# Substitutions in an antibody Fv against a CBS domain protein

The target is a CBS domain-containing protein from Bacillota.

Target sequence: MAKVENRTLREIMTKDVATVTLKDNVYEVACKMRDWNVGVIPVVDEKEDVIGVITDRDIVIRGLAEKRQGSAAIEQVMSRDIILGQPGMTVDEAAKIMAQHQIRRLPVVENGKLVGIVAIADMAVREVHQDETNEAIREISQPTQS

Starting Fv, numbered sequentially along each chain: VH: QVQLQESGPGLVKPSETLSLTCTVSGFLVHQYNIHWVRQAPGKGLEWLGVIKTNGGTNYNTPFTSRLTISVDTSKNQFSLKLSSVTAADTAVYYCARSEYSYGFHWGQGTLVTVSS VL: EIVLTQSPDFQSVTPKEKVTITCRASQSVYNSLHWYQQKPDQSPKLLIKHASTLESGIPSRFSGSGSGTDFTLTINSLEAEDAATYYCQQRFFLPLTFGQGTKLEIK

Predicted complex (target, then binder):
């Protein structure tokens, strides 16, 4: 079994990613977060290049706390200086980048297009001791003779 | 348009604190990370640190004990403070905005001379 | 930290010539490498982002290539106004680092 740190982002990324554009407002983003059950959504332009991210925390802190309405433009709440990953990056490299920039989500881009997103939790995959796990499963799976 | 302008005293005495401001316009300050870079006369570019949109900072290792970068969003201003300066801190100081996590859009720079 | 080594440090060049400047990274930075031009008494100006993408407003005689550890900035037909110092920068890992610079002068 390959170590998690040697895997690439392509191997672990979430590929079906909800996105929004600058034509969406805060209400529409919140609806998409609800419908997709996500707390973060990449913002893309008309060429589908990622131009920012917006989080549910952004909506609360920069939206509601600033008395902005749901009709407000997402430019008012989004972050534009985003850090991007590439599919060929290792998990270890991506984890270091995310730690250095204090980000929990990393959009993954290939040839200018969003192809996925990774979360810091996806990188906390633990080694499984296969021998111990397999032995425990075999012992539990044995028919009880009593 | 995007503009960044550094300002400060120009001359600072050794052992004192260098204080600079970077006044910005043409973008929302909460959306972009702001970097500070310096260039000693006749020398190359040296990255000092960054303040991120979440308020967190990262400082280059030689400066971690002396450097503070902060923001005042009500004034569209970023600040740099570098304590305990010596002649080695004489440089042109730049603030810079990242362009979509790729390159920098630089301010005009301000020369700070550390001298008695 | 990622060290960027540029070559050459200095070059005296004739107008209309093709000029090539290289930048080598001590480890892969993928395409997270940018090129800047700095004229005397001016701030750096972004020329090339992501190794090969020309910044808006930059003349097409400038181009960038490479990925990983080896990168090249090319000026196809040098103009007198291109006399400047050129820097590469990586943004893959913190601390951000720059190459030592390449100074171009006109003969």
């Amino acid at each position: 079994m390959a170590k998690v740190e040697n895997r690439t982002l392509r191997e672990i990324m979430t590929k079906d990613v909800a996105t929004v554009t600058l034509k969406d407002n805060v209400y529409e983003v919140a609806c998409k977060m609800r419908d997709w059950n996500v707390g973060v959504i990449p913002v893309v332009d008309e060429k589908e290049d990622v131009i920012g991210v917006i989080t549910d925390r952004d909506i609360v802190i920069r939206g509601l706390a600033e008395k902005r309405q749901g009709s407000a433009a997402i430019e008012q709440v989004m972050s534009r200086d985003i850090i991007l990953g590439q599919p060929g990056m290792t998990v270890d490299e991506a984890a270091k980048i995310m730690a250095q920039h204090q980000i929990r989500r990393l959009p993954v881009v290939e040839n200018g297009k969003l192809v996925g997103i990774v979360a810091i939790a996806d990188m906390a995959v633990r080694e499984v001791h296969q021998d111990e796990t397999n032995e425990a499963i075999r012992e539990i799976s044995q028919p009880t003779q009593s | 348009q995007v503009q960044l302008q550094e300002s400060g005293p120009g001359l600072v005495k050794p052992s004192e604190t260098l204080s600079l401001t970077c006044t910005v316009s043409g973008f929302l300050v909460h959306q972009y990370n702001i970097h500070w870079v310096r260039q000693a006369p006749g020398k190359g570019l040296e990255w000092l640190g960054v303040i991120k949109t979440n308020g967190g900072t990262n400082y280059n290792t030689p400066f971690t004990s002396r450097l503070t970068i902060s923001v005042d969003t009500s004034k569209n201003q970023f600040s740099l403070k570098l304590s305990s300066v010596t002649a080695a801190d004489t440089a042109v100081y730049y603030c810079a905005r990242s362009e979509y996590s790729y390159g920098f859009h630089w301010g005009q720079g301000t020369l700070v001379t550390v001298s008695s | 930290e990622i060290v960027l080594t540029q070559s050459p440090d200095f070059q005296s060049v004739t107008p209309k010539e093709k000029v090539t400047i290289t930048c080598r990274a001590s480890q892969s930075v993928y395409n997270s490498l940018h090129w800047y031009q700095q004229k005397p008494d001016q701030s750096p100006k972004l020329l090339i982002k992501h190794a090969s993408t020309l910044e808006s407003g930059i003349p097409s005689r400038f181009s960038g290539s490479g990925s990983g550890t080896d990168f090249t900035l090319t000026i196809n037909s040098l103009e007198a106004e291109d006399a400047a110092t050129y820097y590469c920068q990586q943004r893959f890992f913190l601390p951000l680092t720059f190459g030592q610079g390449t100074k171009l002068e006109i003969k």

Every structure and outcome here reflects a prediction model's view of the interface, not a laboratory measurement.

## Trial 1: light S32L

What happens when a small serine in CDR-L1 becomes leucine?

Result: Predicted binding is stronger, and the substitution is kept. The serine has no steady target contact, whereas leucine just reaches target Q86 and M89. Elsewhere, heavy N33 loses a hydrogen bond to target D81, and light Y30 stops resting against target Q86. Extra nonpolar surface near the methionine may help, but such faint contacts do not fully explain the gain.

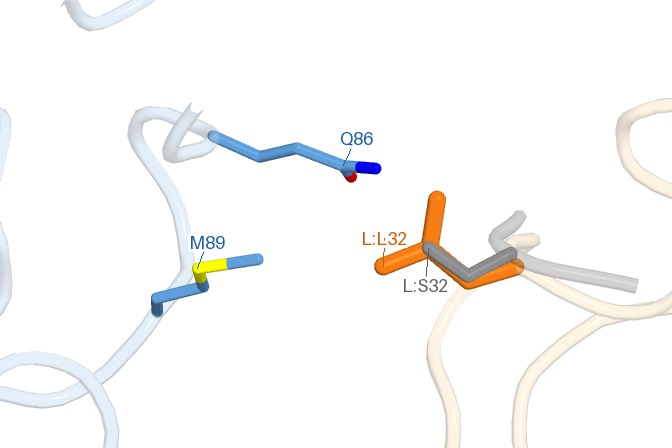
Light S32L beside target Q86 and M89, with the old side chain gray, the new one orange and target residues blue. The close-ups each come from a single predicted structure, whose polar contacts are dashed; a bond that most other predictions lack is treated as absent in the text.

## Trial 2: heavy V29I

Does one extra carbon at this CDR-H1 position matter?

Result: Predicted affinity is about the same, so valine stays. Neither residue makes steady contact with the target. Heavy N33 regains its hydrogen bond to target D81, while heavy K52 loses one to the backbone of target H101.

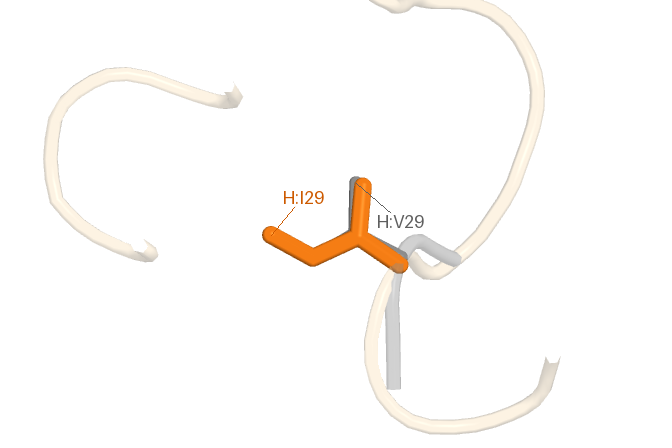
Heavy V29I, with no target residue near enough to be drawn.

## Trial 3: light F93R

How does arginine fare in place of a CDR-L3 phenylalanine?

Result: The design is far less likely to bind, by the model, and is dropped. The phenylalanine lies against E93, K96 and I97 on a target helix. With arginine, the model cannot place the antibody reliably. Although arginine could in principle pair with the glutamate, this patch probably prefers a broad nonpolar ring.

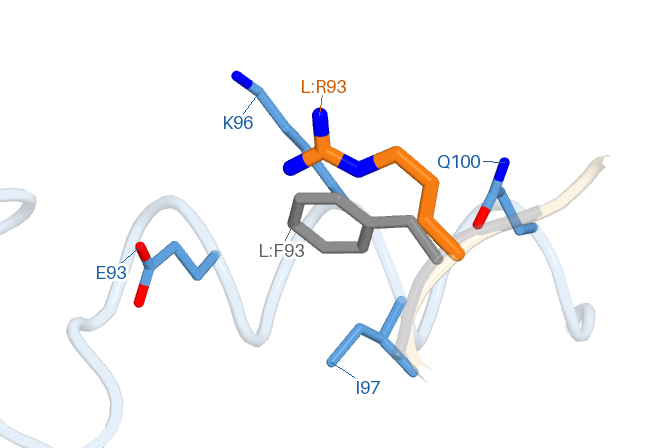
Light F93R with target E93, K96, I97 and Q100.

## Trial 4: light L94S

What if the neighboring CDR-L3 leucine becomes serine?

Result: This is predicted to weaken binding greatly, so leucine remains. Its side chain sits against target Q100 and H101, and its backbone hydrogen-bonds to that glutamine. The serine variant yields no trustworthy arrangement to inspect, but a short polar group would plausibly leave this surface uncovered.

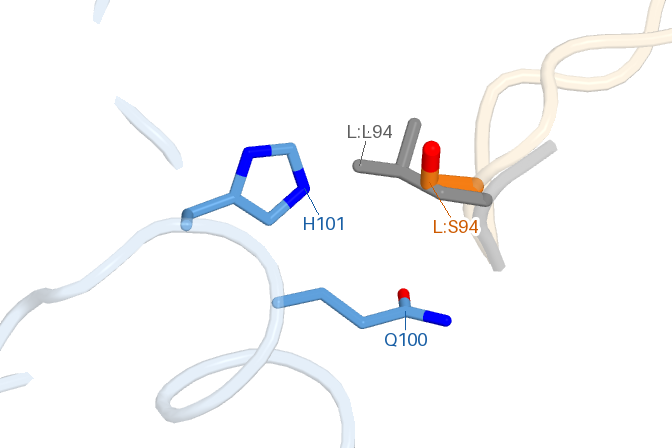
Light L94S with target Q100 and H101.

## Trial 5: heavy H30Y

What comes of exchanging histidine for tyrosine in CDR-H1?

Result: Predicted binding is essentially unchanged, and the substitution is not adopted. Both residues lean on target R62 and hydrogen-bond to it through their backbone. Tyrosine also touches target Q76 and bonds to its backbone, while heavy Y100 gains a backbone hydrogen bond to target D81. Added contacts need not mean a better design.

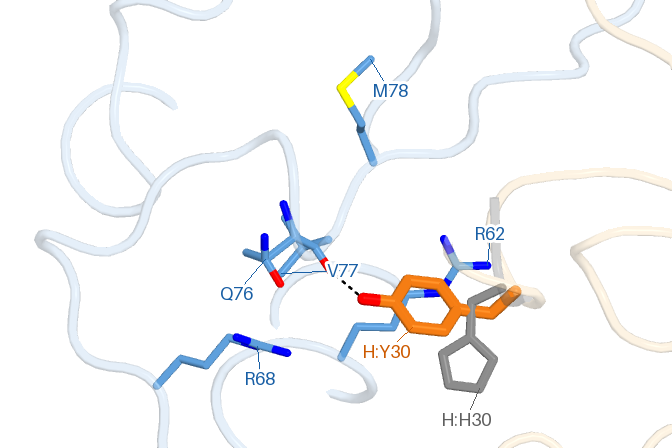
Heavy H30Y with target R62, R68, Q76, V77 and M78.

## Trial 6: heavy H30D + heavy S98L + light Y30H + light F93R

What follows when CDR-H1 receives aspartate, CDR-H3 leucine, CDR-L1 histidine and CDR-L3 arginine?

Result: Predicted affinity is far lower, and all four are discarded. In the best design so far, heavy H30 meets target R62, heavy S98 hydrogen-bonds to target D81, light Y30 covers target G88, M89 and E93, and light F93 lies on the helix. The variant has no dependable modelled placement. Light F93R alone already causes a large setback, so the other three cannot be judged.

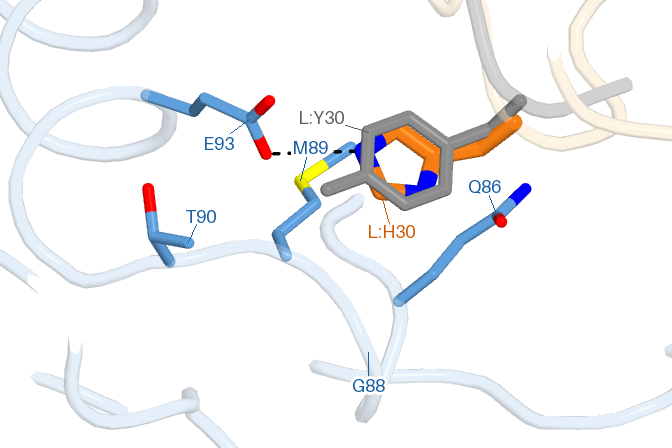
Light Y30H with target Q86, G88, M89, T90 and E93.

## Trial 7: heavy K52L + heavy Y100L

How does the design respond to leucines replacing a CDR-H2 lysine and a CDR-H3 tyrosine?

Result: The pair is predicted to strengthen binding, and both are carried forward. Heavy position 52 trades hydrogen bonds to the backbone of target Q100 and H101 for packing against target H101 and Q102. Heavy Y100 only grazes target D81, whereas leucine bonds to it through the backbone and nestles against target I51 and I82.

Heavy L28 also gains contact with target Q76, and heavy N33 and N54 bond to the backbones of target D81 and Q102, respectively. Better nonpolar fit is a reasonable explanation, though neither leucine can be credited separately.

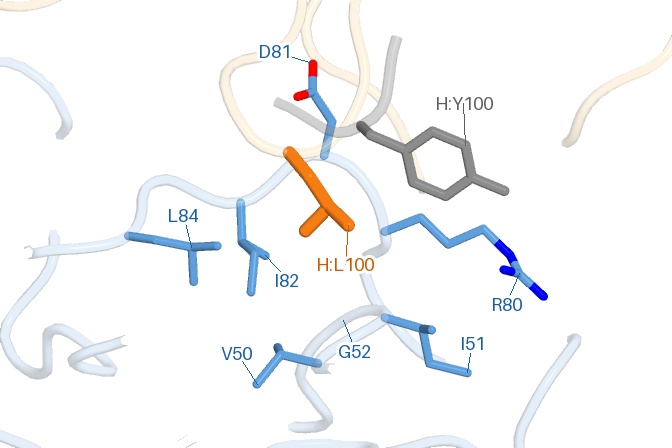
Heavy Y100L with target V50, I51, R80, D81, I82 and L84.

## Trial 8: heavy E99Y

Does it matter whether this CDR-H3 residue is acidic or aromatic?

Result: Predicted affinity holds about level, so glutamate stays. It scarcely reaches target D81, while tyrosine lies against target R80 and hydrogen-bonds to the backbone of target I51. Meanwhile heavy L100 shifts from target I51 to L84, and heavy N33 switches from the backbone of target D81 to its side chain. These rearrangements may cancel out.

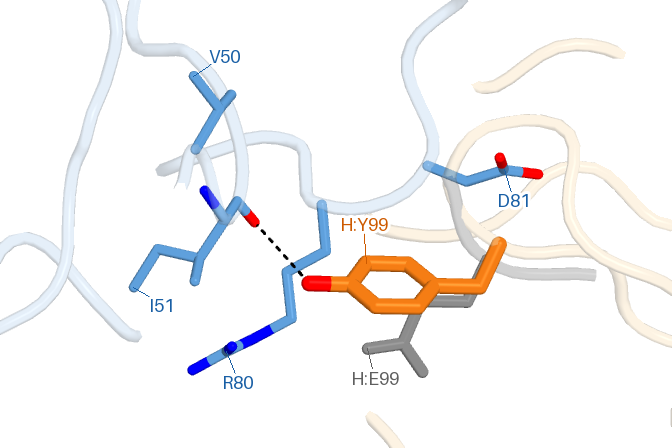
Heavy E99Y with target V50, I51, R80 and D81.

## Trial 9: heavy H30Y

With the new heavy-chain leucines in place, what does this CDR-H1 tyrosine do?

Result: Again it is expected neither to help nor to hurt, and histidine is retained. Histidine now simply rests on target R62. Tyrosine keeps that contact, adds a backbone hydrogen bond there and engages target Q76 as before. The contacts do not explain why this brings no gain.

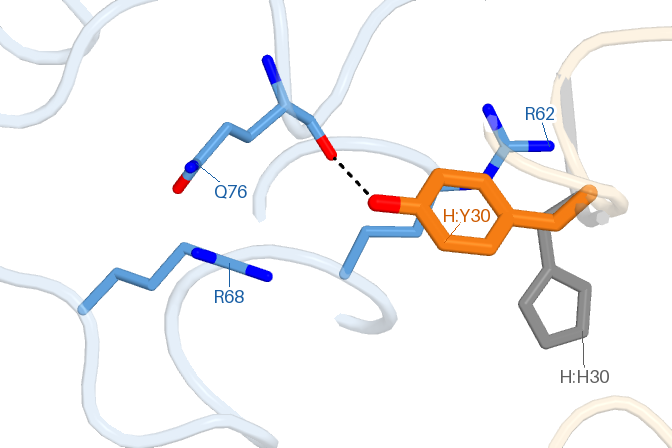
Heavy H30Y with target R62, R68 and Q76.

## Trial 10: heavy Q31E + heavy G56H

What is the effect of a negative charge in CDR-H1 together with histidine replacing a CDR-H2 glycine?

Result: Predicted binding is weaker, and neither is kept. Heavy Q31 hydrogen-bonds to the backbone of target E75 and M78. Glutamate forms a salt bridge with target R80 but loses those bonds, consistent with its inability to donate hydrogen to backbone carbonyls.

The histidine presses against target Q102, which glycine hardly touches, while heavy T57 and N58 lose their hydrogen bonds to target Q102 and Q100, respectively. Either substitution could be responsible.

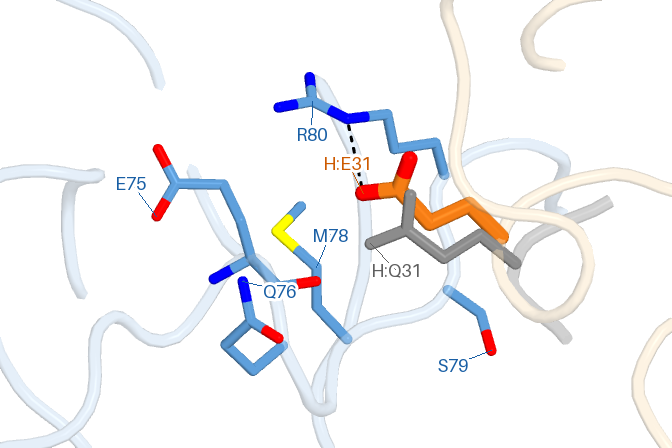
Heavy Q31E with target E75, Q76, M78, S79 and R80.

## Trial 11: light L94S

How does this CDR-L3 serine perform when retried on the best design so far?

Result: Predicted affinity is again much lower, and leucine stays. This time the contacts can be read. Serine preserves both the backbone hydrogen bond and the packing with target Q100, but no longer reaches target H101. Heavy N33 also loses its bond to the backbone of target D81. Both serine trials suggest that leucine's nonpolar bulk matters here.

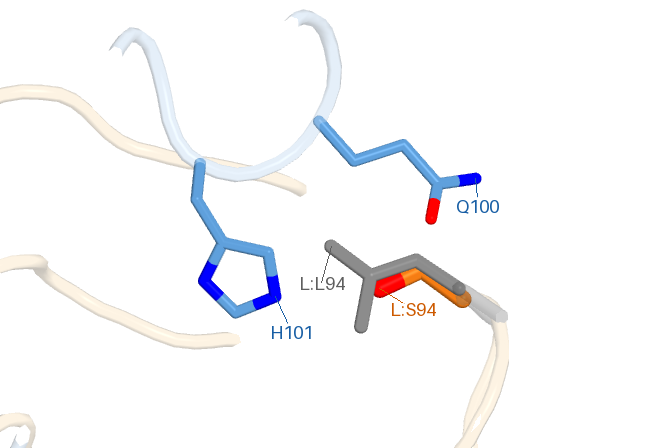
Light L94S beside target Q100 and H101.

## Trial 12: heavy L28F + heavy G56E + heavy S98D + light F92L

What if CDR-H1 gains a ring, CDR-L3 gives one up, and CDR-H2 and CDR-H3 each acquire an acid?

Result: The combination is expected to hurt binding badly and is set aside. Heavy F28 loses leucine's contact with target Q76. Heavy D98 loses serine's hydrogen bond to target D81 and brings like charges together. Light L92 only brushes target M89 and I97, where phenylalanine covers both along with target E93.

Heavy E56 does settle against target Q102, but heavy N54 and T57 lose their bonds to that residue. Repulsion and poorer packing are both plausible causes, and neither is isolated.

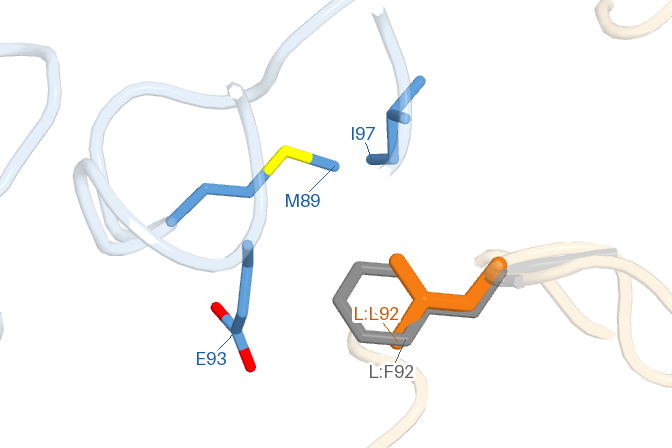
Light F92L with target M89, E93 and I97.

## Trial 13: heavy T57Q + light F93T

Where do glutamine in CDR-H2 and threonine in CDR-L3 take the design?

Result: By the model, it is much less likely to bind, so both are rejected. Heavy position 57 loses its backbone hydrogen bond to target Q102. Light T93 still contacts target I97 but gives up target E93 and K96. A need for the ring would also fit the arginine result, although the heavy substitution may contribute here.

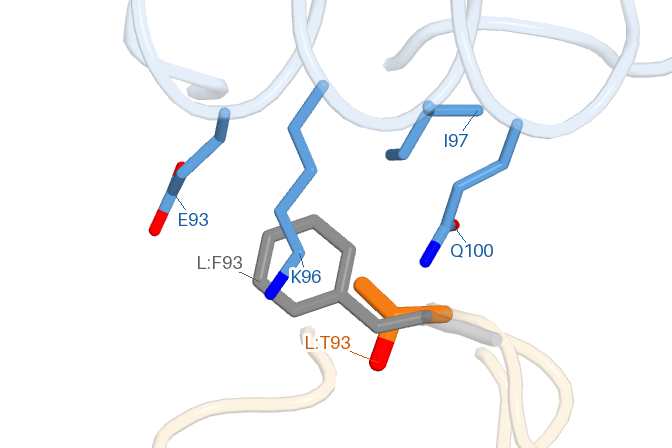
Light F93T with target E93, K96, I97 and Q100.

## Trial 14: heavy H30Y + heavy N33S + heavy I34M + heavy S101Q

What do three CDR-H1 substitutions do alongside a longer polar residue in CDR-H3?

Result: Predicted affinity is higher, and all four are kept. Heavy S101 only skims target D81, I82 and I83, whereas glutamine lies along target I83 and L84 and hydrogen-bonds to the latter's backbone. Heavy S33 bonds to the side chain of target D81, where asparagine bonds to its backbone. Heavy Y30 again engages target R62 and Q76, and heavy position 34 has no steady contact before or after.

Elsewhere, heavy T53 gains contact with target S79 and heavy N54 bonds to the backbone of target H101, while heavy L100 leaves target I51. Since heavy H30Y alone makes little difference, the glutamine's reach and the serine's fit are plausible contributors, but neither is tested separately.

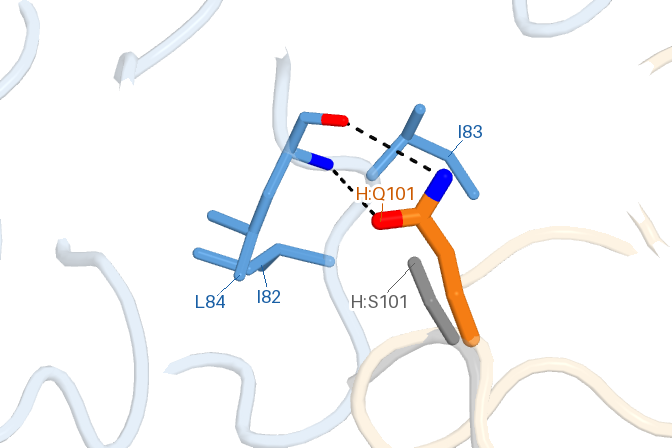
Heavy S101Q with target I82, I83 and L84.

## The overall best design

The best design comes from trial 14 and carries light S32L with heavy H30Y + N33S + I34M + K52L + Y100L + S101Q. Its predicted binding is far stronger than the starting design's, and its interface is modelled with confidence.

Final sequences: VH: QVQLQESGPGLVKPSETLSLTCTVSGFLVYQYSMHWVRQAPGKGLEWLGVILTNGGTNYNTPFTSRLTISVDTSKNQFSLKLSSVTAADTAVYYCARSELQYGFHWGQGTLVTVSS VL: EIVLTQSPDFQSVTPKEKVTITCRASQSVYNLLHWYQQKPDQSPKLLIKHASTLESGIPSRFSGSGSGTDFTLTINSLEAEDAATYYCQQRFFLPLTFGQGTKLEIK

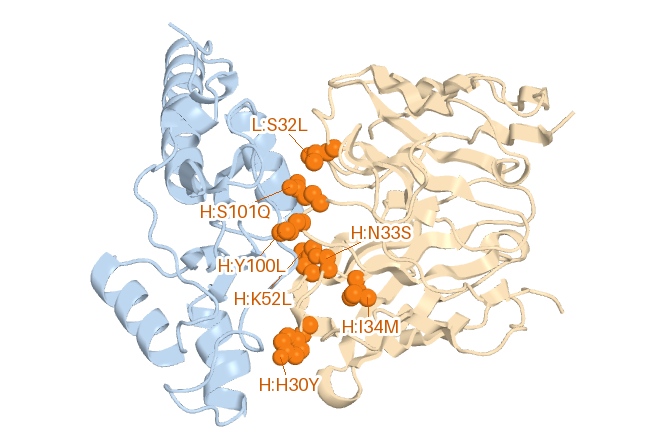
The whole final complex, with the target pale blue, the binder pale orange and side chains that differ from the start as orange spheres.

## What this target wants from a binder

Along the target helix from E93 to H101, the predictions favor large nonpolar side chains. The evidence is clearest for light F93 and L94, with light F92 supported only by a combined trial. Nearby, leucine is preferred to serine at light position 32.

Along the target loop from E75 to L84, they favor uncharged hydrogen-bonding groups: heavy Q31 and Q101 for the target backbone, and heavy S33 and S98 for target D81. Heavy L52 and L100 add packing against target H101 and I82, respectively. These preferences all come from grouped substitutions.

The predictions argue against arginine or small polar residues on the helix-facing part of CDR-L3 and, less certainly, against acids at heavy 31 or 98 and bulk at heavy 56. Extra contacts from tyrosine at heavy 30 or 99 bring no clear predicted benefit on their own.